# Antibody Fv variants against an Arthrobacter cold shock protein

The target was a CspA family cold shock protein from Arthrobacter, possibly a single domain of it: MNSARAKAMVCFWKAEEGWGELILPDGKKCFAHFSVIEQSGGYRSLKAGDLVDVEWTAASQDEYAFVAVSIQPL

The site lay mostly on strands, with adjoining loops, and mixed hydrophobic and charged side chains.

The starting Fv was: VH: EVTLKESGPALVKPTQTLTLTCTFSGFSLSTDGVAVGWIRQPPGKALEWLANILFDDSKYYNPSLKNRLTISKDTSKNQVVLTMTNMDPVDTATYYCARILVTKGLVWGQGTMVTVSS VL: DIQMTQSPSSLSASVGDRVTITCLASEDVARLLAWYQQKPGKAPKLLIYAADKLGSGVPSRFSGSGSGTDYTLTISSLQPEDFATYYCQQTSFKSSTFGGGTKVEIK

Computed backbone of the complex, before any changes:
């Protein structure tokens, strides 16, 4: 599985469902699940407007063509 | 068609509080990934960002003005309100509201001129 | 907070010239960068978003480039209607700060 890393902005985050959308540097939309957040203690969540380091890959998730495999909050 | 229109007083006395309303149409501030912001421009000077309010009610302010600014929204009325306290003649500017949508760029209101003078 | 340093602050050019304006961010803005054109008495008009994507109805002589902290707006062949002030903006939700502007004047 080939992956890439980039800085991305959180477009929105569905805290109740535990997922959200990231905007990659080329404007592509990327699906993000809370389970891939490399986190700091307990609750894993993001907020719209956060910048993150994301490792992402081409993969299908609903309407998304790109999926995060690891997220480091900045 | 997305439109935004600023409304409020054209003249404010020093120390008074300015309240500006942005009324918009063609989009909803409840839509994921949407924000509305305020920007001002003193005559002959650069654009200065003031504040943003997001679809999820998150609020962000220019740090140099944070103690003077309050932003709020009424999604059912398609309105965003900016309040700025303790106005001074240096705050004389054109005030703009804008829709912020990262994937499609900004849409600006026409602006409203606010003069702060005795 | 992210500072946007725009250069030059003004320039003089002739119709047909290639004009380049630069914008330097104090930290990586992840290509969340827009360019605007503003004429006296009017609201700014979007030219470029996402660093290099052309706004609706914007002539192709305008282009944007860059990544990280360094971004550029280019006008490939300046036209009479392009004499205006240009602003860059980082477009993150948390801080939507503008550059100081570049006034492009007729030589």
């Amino acid at each position: 599985m080939n992956s890439a890393r980039a800085k991305a902005m959180v477009c929105f985050w569905k805290a109740e469902e535990g997922w959200g959308e990231l905007i990659l540097p080329d404007g592509k939309k990327c699906f993000a699940h809370f389970s891939v957040i490399e986190q700091s203690g307990g609750y894993r969540s993001l907020k719209a407007g956060d910048l993150v380091d994301v490792e992402w890959t081409a993969a299908s998730q609903d309407e998304y063509a790109f999926v995060a495999v690891s997220i480091q909050p900045l | 068609e997305v439109t935004l229109k600023e409304s409020g007083p054209a003249l404010v006395k020093p120390t008074q509080t300015l309240t500006l309303t942005c009324t918009f149409s063609g989009f909803s501030l409840s839509t994921d990934g949407v924000a509305v912001g305020w920007i001002r421009q003193p005559p002959g000077k650069a654009l200065e960002w003031l504040a943003n309010i997001l679809f999820d009610d998150s609020k962000y302010y220019n740090p140099s003005l944070k103690n003077r600014l309050t932003i709020s929204k009424d999604t059912s009325k398609n309105q965003v309100v900016l309040t700025m306290t303790n106005m001074d003649p240096v705050d004389t500017a054109t005030y703009y509201c804008a829709r912020i949508l990262v994937t499609k760029g900004l849409v600006w209101g026409q602006g409203t001129m606010v003069t702060v003078s005795s | 907070d992210i500072q946007m340093t725009q250069s030059p602050s003004s320039l003089s050019a002739s119709v047909g010239d290639r004009v380049t304006i630069t914008c330097l961010a104090s930290e990586d803005v992840a290509r969340l960068l827009a360019w605007y054109q503003q004429k006296p008495g009017k609201a700014p008009k979007l030219l470029i978003y996402a660093a290099d994507k052309l706004g609706s109805g914007v002539p192709s002589r305008f282009s944007g480039s860059g990544s990280g902290t360094d971004y550029t707006l280019t006008i490939s062949s300046l036209q009479p209607e392009d004499f205006a002030t240009y602003y860059c903006q980082q477009t993150s939700f948390k801080s939507s700060t503008f550059g100081g502007g570049t006034k492009v004047e007729i030589k």

Binder residues carry H: (heavy chain) or L: (light chain), and target residues have no prefix. Numbering is sequential along each chain. All structures and changes in binding described here were computed, not measured. Each design was compared with its parent sequence, the best one up to that point.

## H:phenylalanine 55 to isoleucine

Summary for isoleucine at H:55: a large predicted setback. In CDR-H2, H:Phe55 had rested against Phe12 and Ala48, whereas the variant could not be placed reliably on the target. A branched aliphatic side chain probably could not replace the aromatic ring.

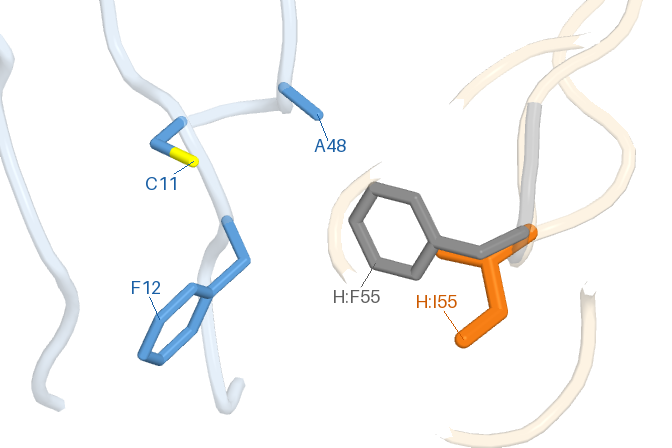
H:phenylalanine 55 (gray) to isoleucine (orange), overlaid on the parent's pose, with target Cys11, Phe12 and Ala48 in blue. Throughout, dashed lines are the polar contacts of just the one model drawn; a bond that most other predictions lack is treated as absent in the text.

## H:threonine 103 to aspartate

The H:Asp103 mutant looked like an improvement in the predictions and became the parent sequence. This CDR-H3 position touched Ile23 before and after, and neighboring H:Val102 gained contact with Ile23 too. The new negative charge may have suited nearby Lys29.

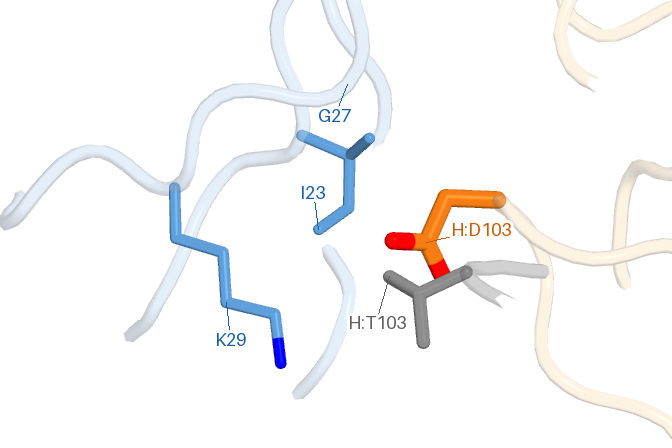
H:threonine 103 to aspartate, with Ile23, Gly27 and Lys29.

## H:glycine 33 to alanine

The binder with H:Ala33 was expected to bind far less avidly than the parent sequence. The CDR-H1 glycine had only grazed Cys11 and Phe12, yet adding a methyl group left no dependable binding arrangement. The loop may have needed glycine's small size or backbone freedom.

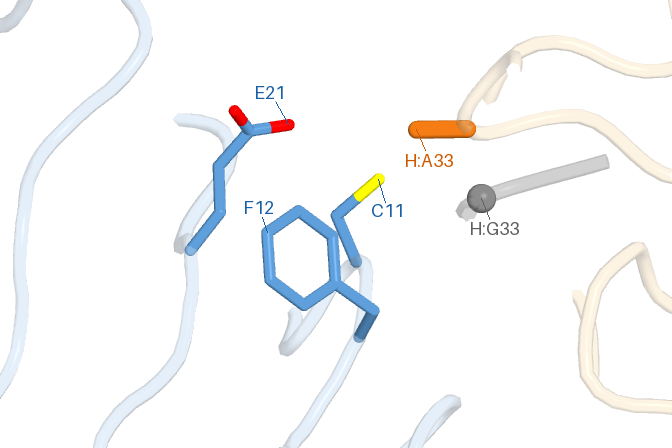
H:glycine 33 to alanine, with Cys11, Phe12 and Glu21.

## L:arginine 31 to lysine

Against the target, the L:Lys31 variant was predicted to perform about on par with the parent sequence. Both long, positive side chains lay against Pro25 from CDR-L1, so either apparently served. Arginine was kept.

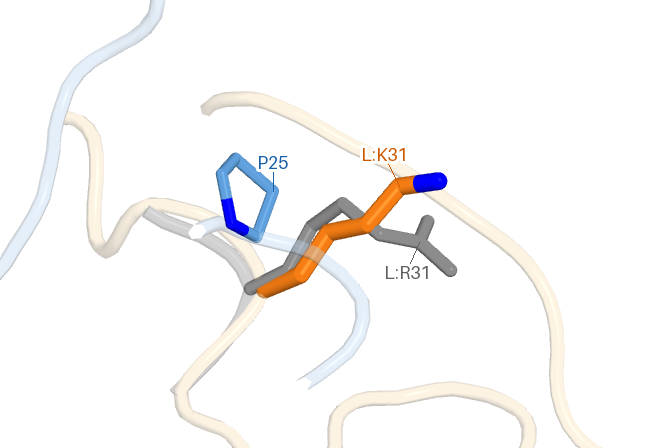
L:arginine 31 to lysine, with Pro25.

## H:tyrosine 60 to lysine

The computed affinity with H:Lys60 trailed that of the parent sequence. The CDR-H2 tyrosine had hydrogen-bonded to the Ala48 backbone, while lysine found no lasting partner. L:Phe93 also lost contact with Cys11. A positive charge may have been unwelcome near Lys47.

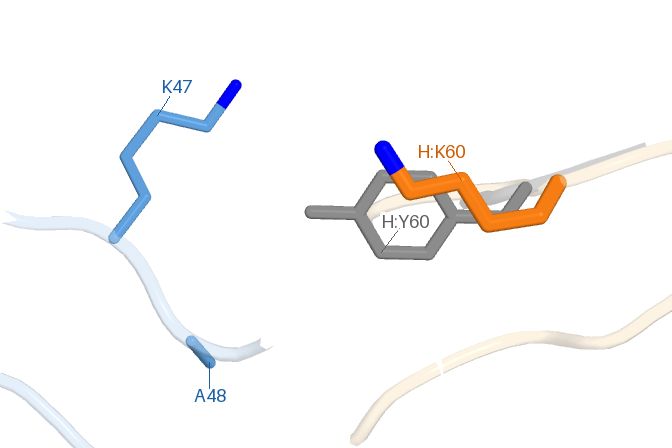
H:tyrosine 60 to lysine, with Lys47 and Ala48.

## L:alanine 30 to isoleucine

The complex bearing L:Ile30 was predicted to be much tighter, and the swap was carried forward. In CDR-L1, alanine had reached only Lys7. Isoleucine also met Ala8, Met9, Pro25 and Leu51, although H:Val102 slipped from Ile23. The larger branched side chain probably filled a mostly nonpolar patch that alanine had left uncovered.

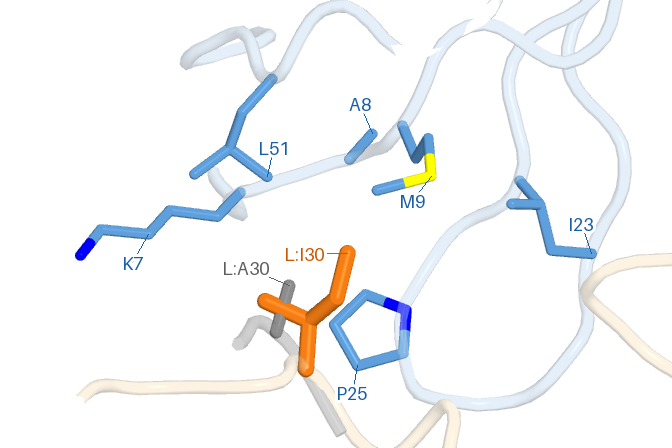
L:alanine 30 to isoleucine, with Lys7, Ala8, Met9, Pro25 and Leu51.

## H:phenylalanine 55 to tyrosine and L:threonine 91 to leucine

Summary for H:Tyr55 with L:Leu91: a predicted improvement, and both entered the parent sequence. Tyrosine preserved the ring contacts with Phe12 and Ala48 and added a hydrogen bond to the Trp13 backbone. In CDR-L3, leucine brushed Met9, where threonine had made no stable contact. L:Ile30 lost Leu51. This design could not divide the credit between the swaps.

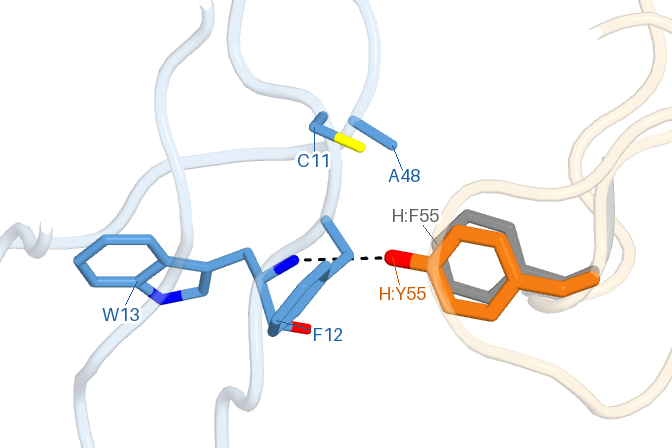
H:phenylalanine 55 to tyrosine, with Phe12, Trp13 and Ala48.

## H:valine 102 to tyrosine

As modelled, the H:Tyr102 mutant looked like a big step backward. The CDR-H3 valine had lightly touched Met9 and Ile23, and tyrosine leaned more fully on Met9 alone. The contacts did not explain so large a loss, though the ring may have been too bulky.

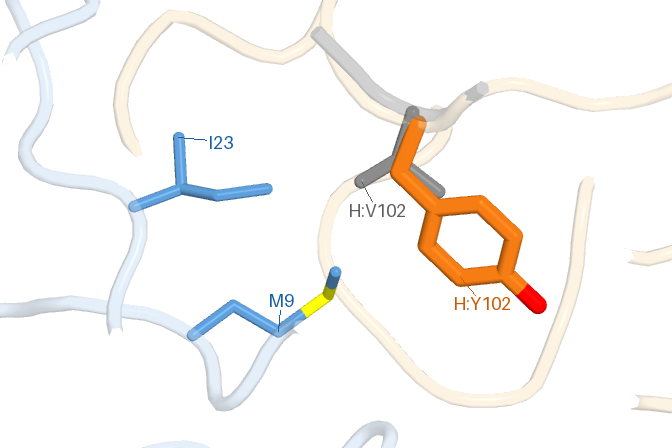
H:valine 102 to tyrosine, with Met9 and Ile23.

## H:serine 58 to lysine and L:isoleucine 30 to phenylalanine

The binder with H:Lys58 and L:Phe30 was expected to bind far less avidly than the parent sequence. Phenylalanine kept Lys7 and reached Leu51 but gave up Ala8 and Met9, while L:Ser92 picked up Met9. In CDR-H2, lysine skimmed Lys47 as serine had. A poorly fitting ring, neighboring positive charges or both could have been responsible.

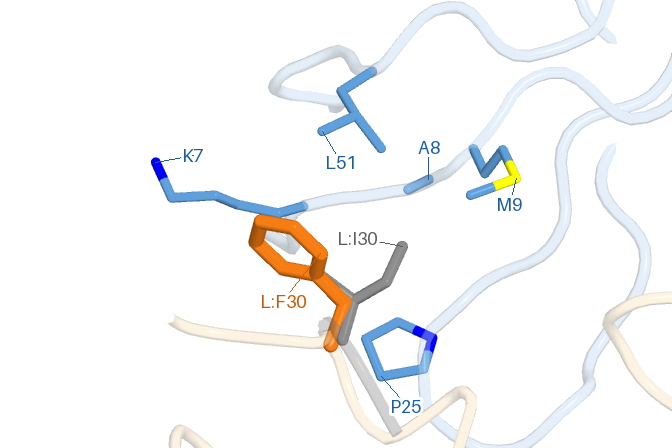
L:isoleucine 30 to phenylalanine, with Lys7, Ala8, Met9 and Leu51.

## H:aspartate 32 to tyrosine and L:leucine 91 to tryptophan

Against the target, the variant with H:Tyr32 and L:Trp91 was predicted to perform far worse than the parent sequence. In CDR-H1, tyrosine touched Phe12 and Lys14 but could not reproduce aspartate's salt bridge to Lys14. Tryptophan, like leucine, only grazed Met9. H:Val102 gained Cys11, and L:Ile30 lost Met9. Either swap might have caused the decline.

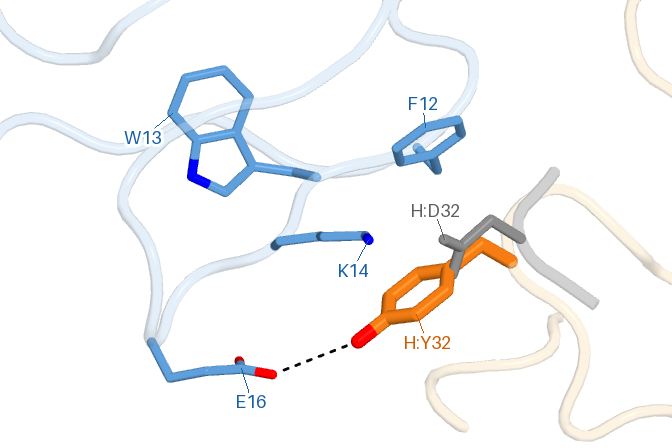
H:aspartate 32 to tyrosine, with Phe12, Trp13, Lys14 and Glu16.

## H:valine 102 to tryptophan

The predicted affinity with H:Trp102 fell far short of the parent's. Tryptophan replaced valine's light touches on Met9 and Ile23 with firmer contact on Met9, and L:Ile30 lost its own hold there. Together with the tyrosine result, this suggested too little room for a large ring.

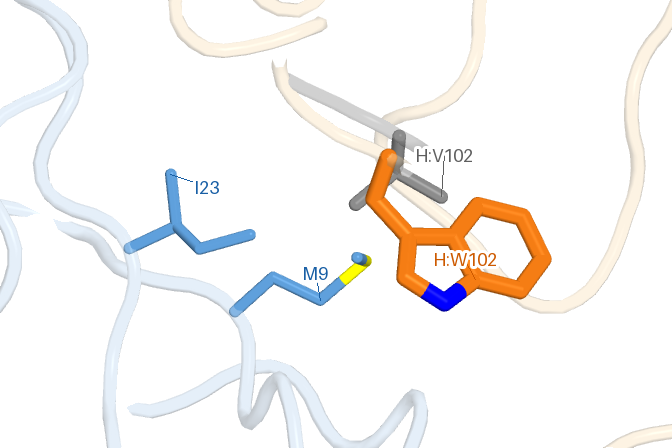
H:valine 102 to tryptophan, with Met9 and Ile23.

## H:tyrosine 55 to phenylalanine and L:glycine 55 to alanine

The complex bearing H:Phe55 and L:Ala55 was modelled as about as tight as the parent's, and neither swap was kept. Phenylalanine retained Phe12 and Ala48 without the Trp13 hydrogen bond. Position L:55, in CDR-L2, made no lasting contact either way. The ring at H:55 therefore seemed more important than its hydroxyl.

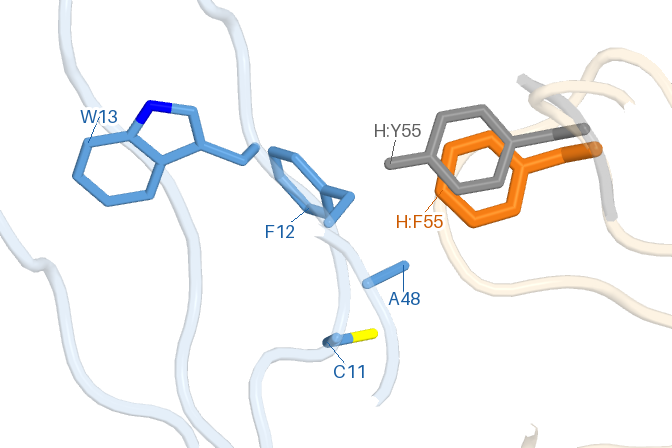
H:tyrosine 55 to phenylalanine, with Phe12, Trp13 and Ala48.

## L:leucine 32 to asparagine

Summary for asparagine at L:32: a large computed setback. The CDR-L1 leucine had sat against Met9, which asparagine hardly reached. A polar amide was probably a poor partner for methionine's hydrophobic side chain.

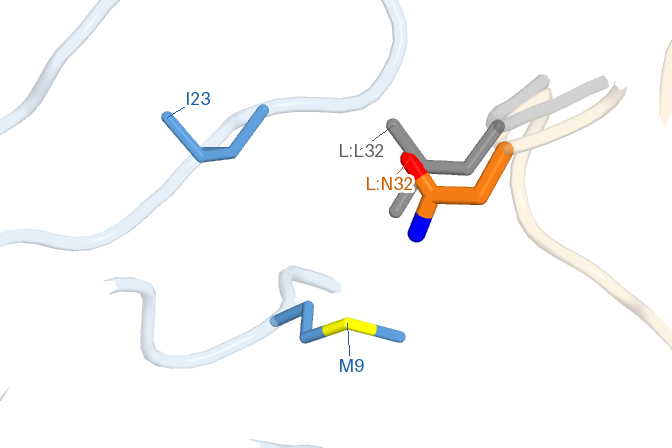
L:leucine 32 to asparagine, with Met9 and Ile23.

## H:glycine 33 to valine and H:tyrosine 60 to threonine

The mutant with H:Val33 and H:Thr60 looked like a long step backward in predicted binding. Valine pressed against Cys11 and Phe12 more than glycine had, while threonine lost tyrosine's by then faint contacts with Lys47 and Ala48. H:Asp32 lost Phe12 and its Lys14 salt bridge, and H:Tyr55 lost its hydrogen bond. Given the alanine result, valine plausibly displaced its neighbors, though its effect was not isolated.

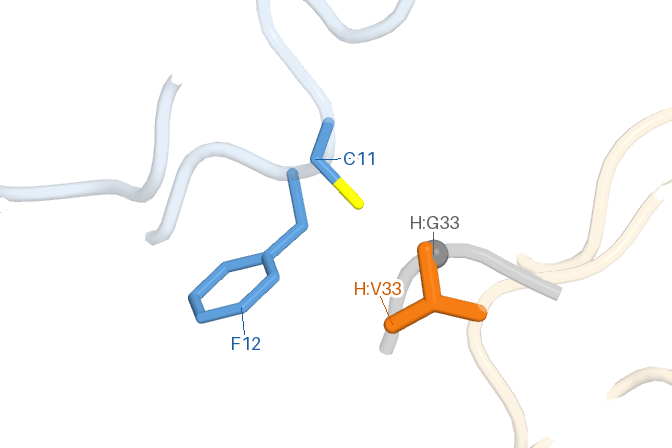
H:glycine 33 to valine, with Cys11 and Phe12.

## H:tyrosine 60 to phenylalanine and L:leucine 32 to threonine

The binder with H:Phe60 and L:Thr32 was expected to bind less avidly than the parent sequence. Phenylalanine did not maintain tyrosine's light contact with Lys47 and Ala48. Threonine, shorter than leucine, only skimmed Met9, although L:Ser92 gained contact there. Either the missing hydroxyl or the reduced hydrophobic cover could have contributed.

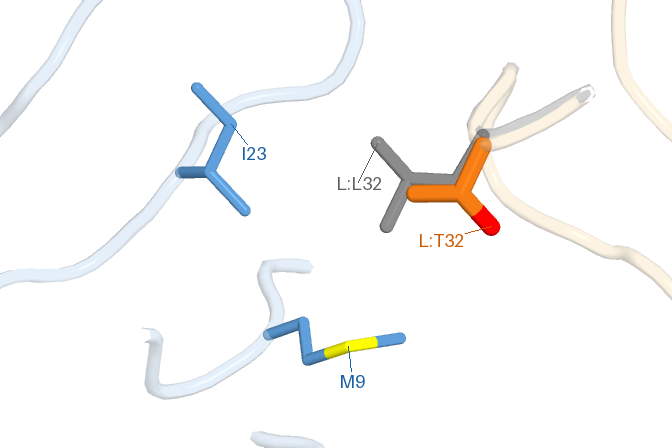
L:leucine 32 to threonine, with Met9 and Ile23.

## H:aspartate 32 to arginine and H:tyrosine 55 to phenylalanine

The variant with H:Arg32 and H:Phe55 performed worse than the parent sequence in the predictions. Arginine kept Phe12 but replaced the salt bridge with a like charge beside Lys14. The Trp13 hydrogen bond disappeared, and H:Asp103 lost Ile23. Since H:Phe55 had been tolerated earlier, charge reversal was the likelier cause.

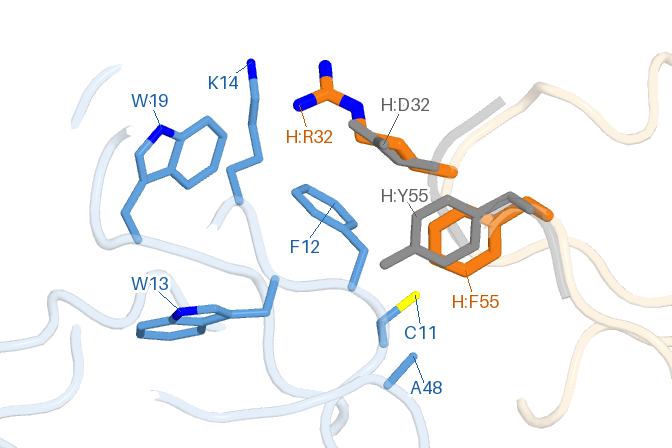
H:aspartate 32 to arginine and H:tyrosine 55 to phenylalanine, with Phe12, Trp13, Lys14 and Ala48.

## L:leucine 91 to tryptophan

The computed affinity with L:Trp91 trailed the parent's by a wide margin. Leucine's slight contact with Met9 vanished, while L:Leu32 gained Ile23. These small shifts did not explain the loss, but the bulky ring may have disturbed the binder's own loops. This swap alone could therefore have accounted for the poor result when it was paired with H:Tyr32.

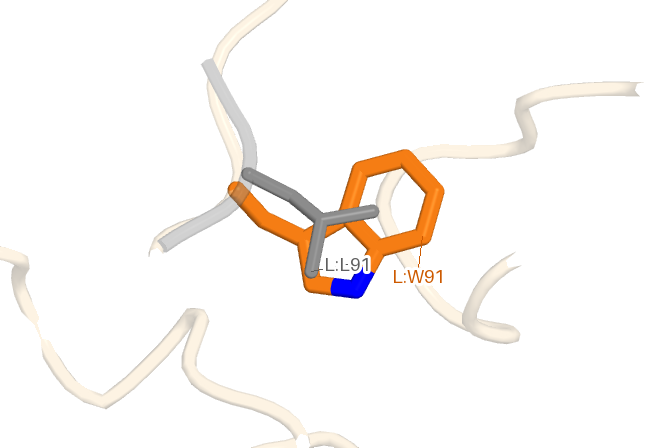
Close-up of L:leucine 91 to tryptophan.

## The best design and what the predictions favored

The best design combined H:threonine 103 to aspartate, L:alanine 30 to isoleucine, H:phenylalanine 55 to tyrosine and L:threonine 91 to leucine. It was predicted to bind far better than the start, with a confidently modelled interface.

Its sequence was: VH: EVTLKESGPALVKPTQTLTLTCTFSGFSLSTDGVAVGWIRQPPGKALEWLANILYDDSKYYNPSLKNRLTISKDTSKNQVVLTMTNMDPVDTATYYCARILVDKGLVWGQGTMVTVSS VL: DIQMTQSPSSLSASVGDRVTITCLASEDVIRLLAWYQQKPGKAPKLLIYAADKLGSGVPSRFSGSGSGTDYTLTISSLQPEDFATYYCQQLSFKSSTFGGGTKVEIK

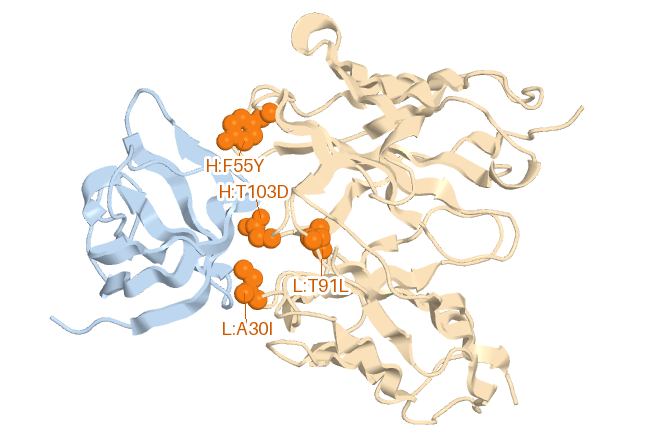
The final complex, with the target pale blue, the binder pale orange and side chains that differ from the start as orange spheres.

Around Met9, the predictions favored medium-sized aliphatic side chains. L:Ile30, the clearest gain from a single swap, spanned Lys7 to Met9 alongside L:Leu32, with H:Val102 and L:Leu91 nearby. Against Phe12 and Ala48 they favored an aromatic ring at H:55, either tyrosine or phenylalanine, with glycine retained at H:33 and tyrosine at H:60.

The favored design also matched the target's charges, pairing H:Asp32 with Lys14, H:Asp103 with Lys29 and L:Lys94 with Asp50. Arginine or lysine at L:31 suited Pro25. H:Leu54 met Ala48, and L:Phe93 covered Cys11, Ala48 and Gly49, though these positions, like L:94, were never varied.

The predictions disfavored large rings at H:102 and L:91, isoleucine at H:55, any added bulk at H:33 and short polar residues at L:32. Paired swaps also argued, less firmly, against phenylalanine at L:30 and positive charge facing Lys14.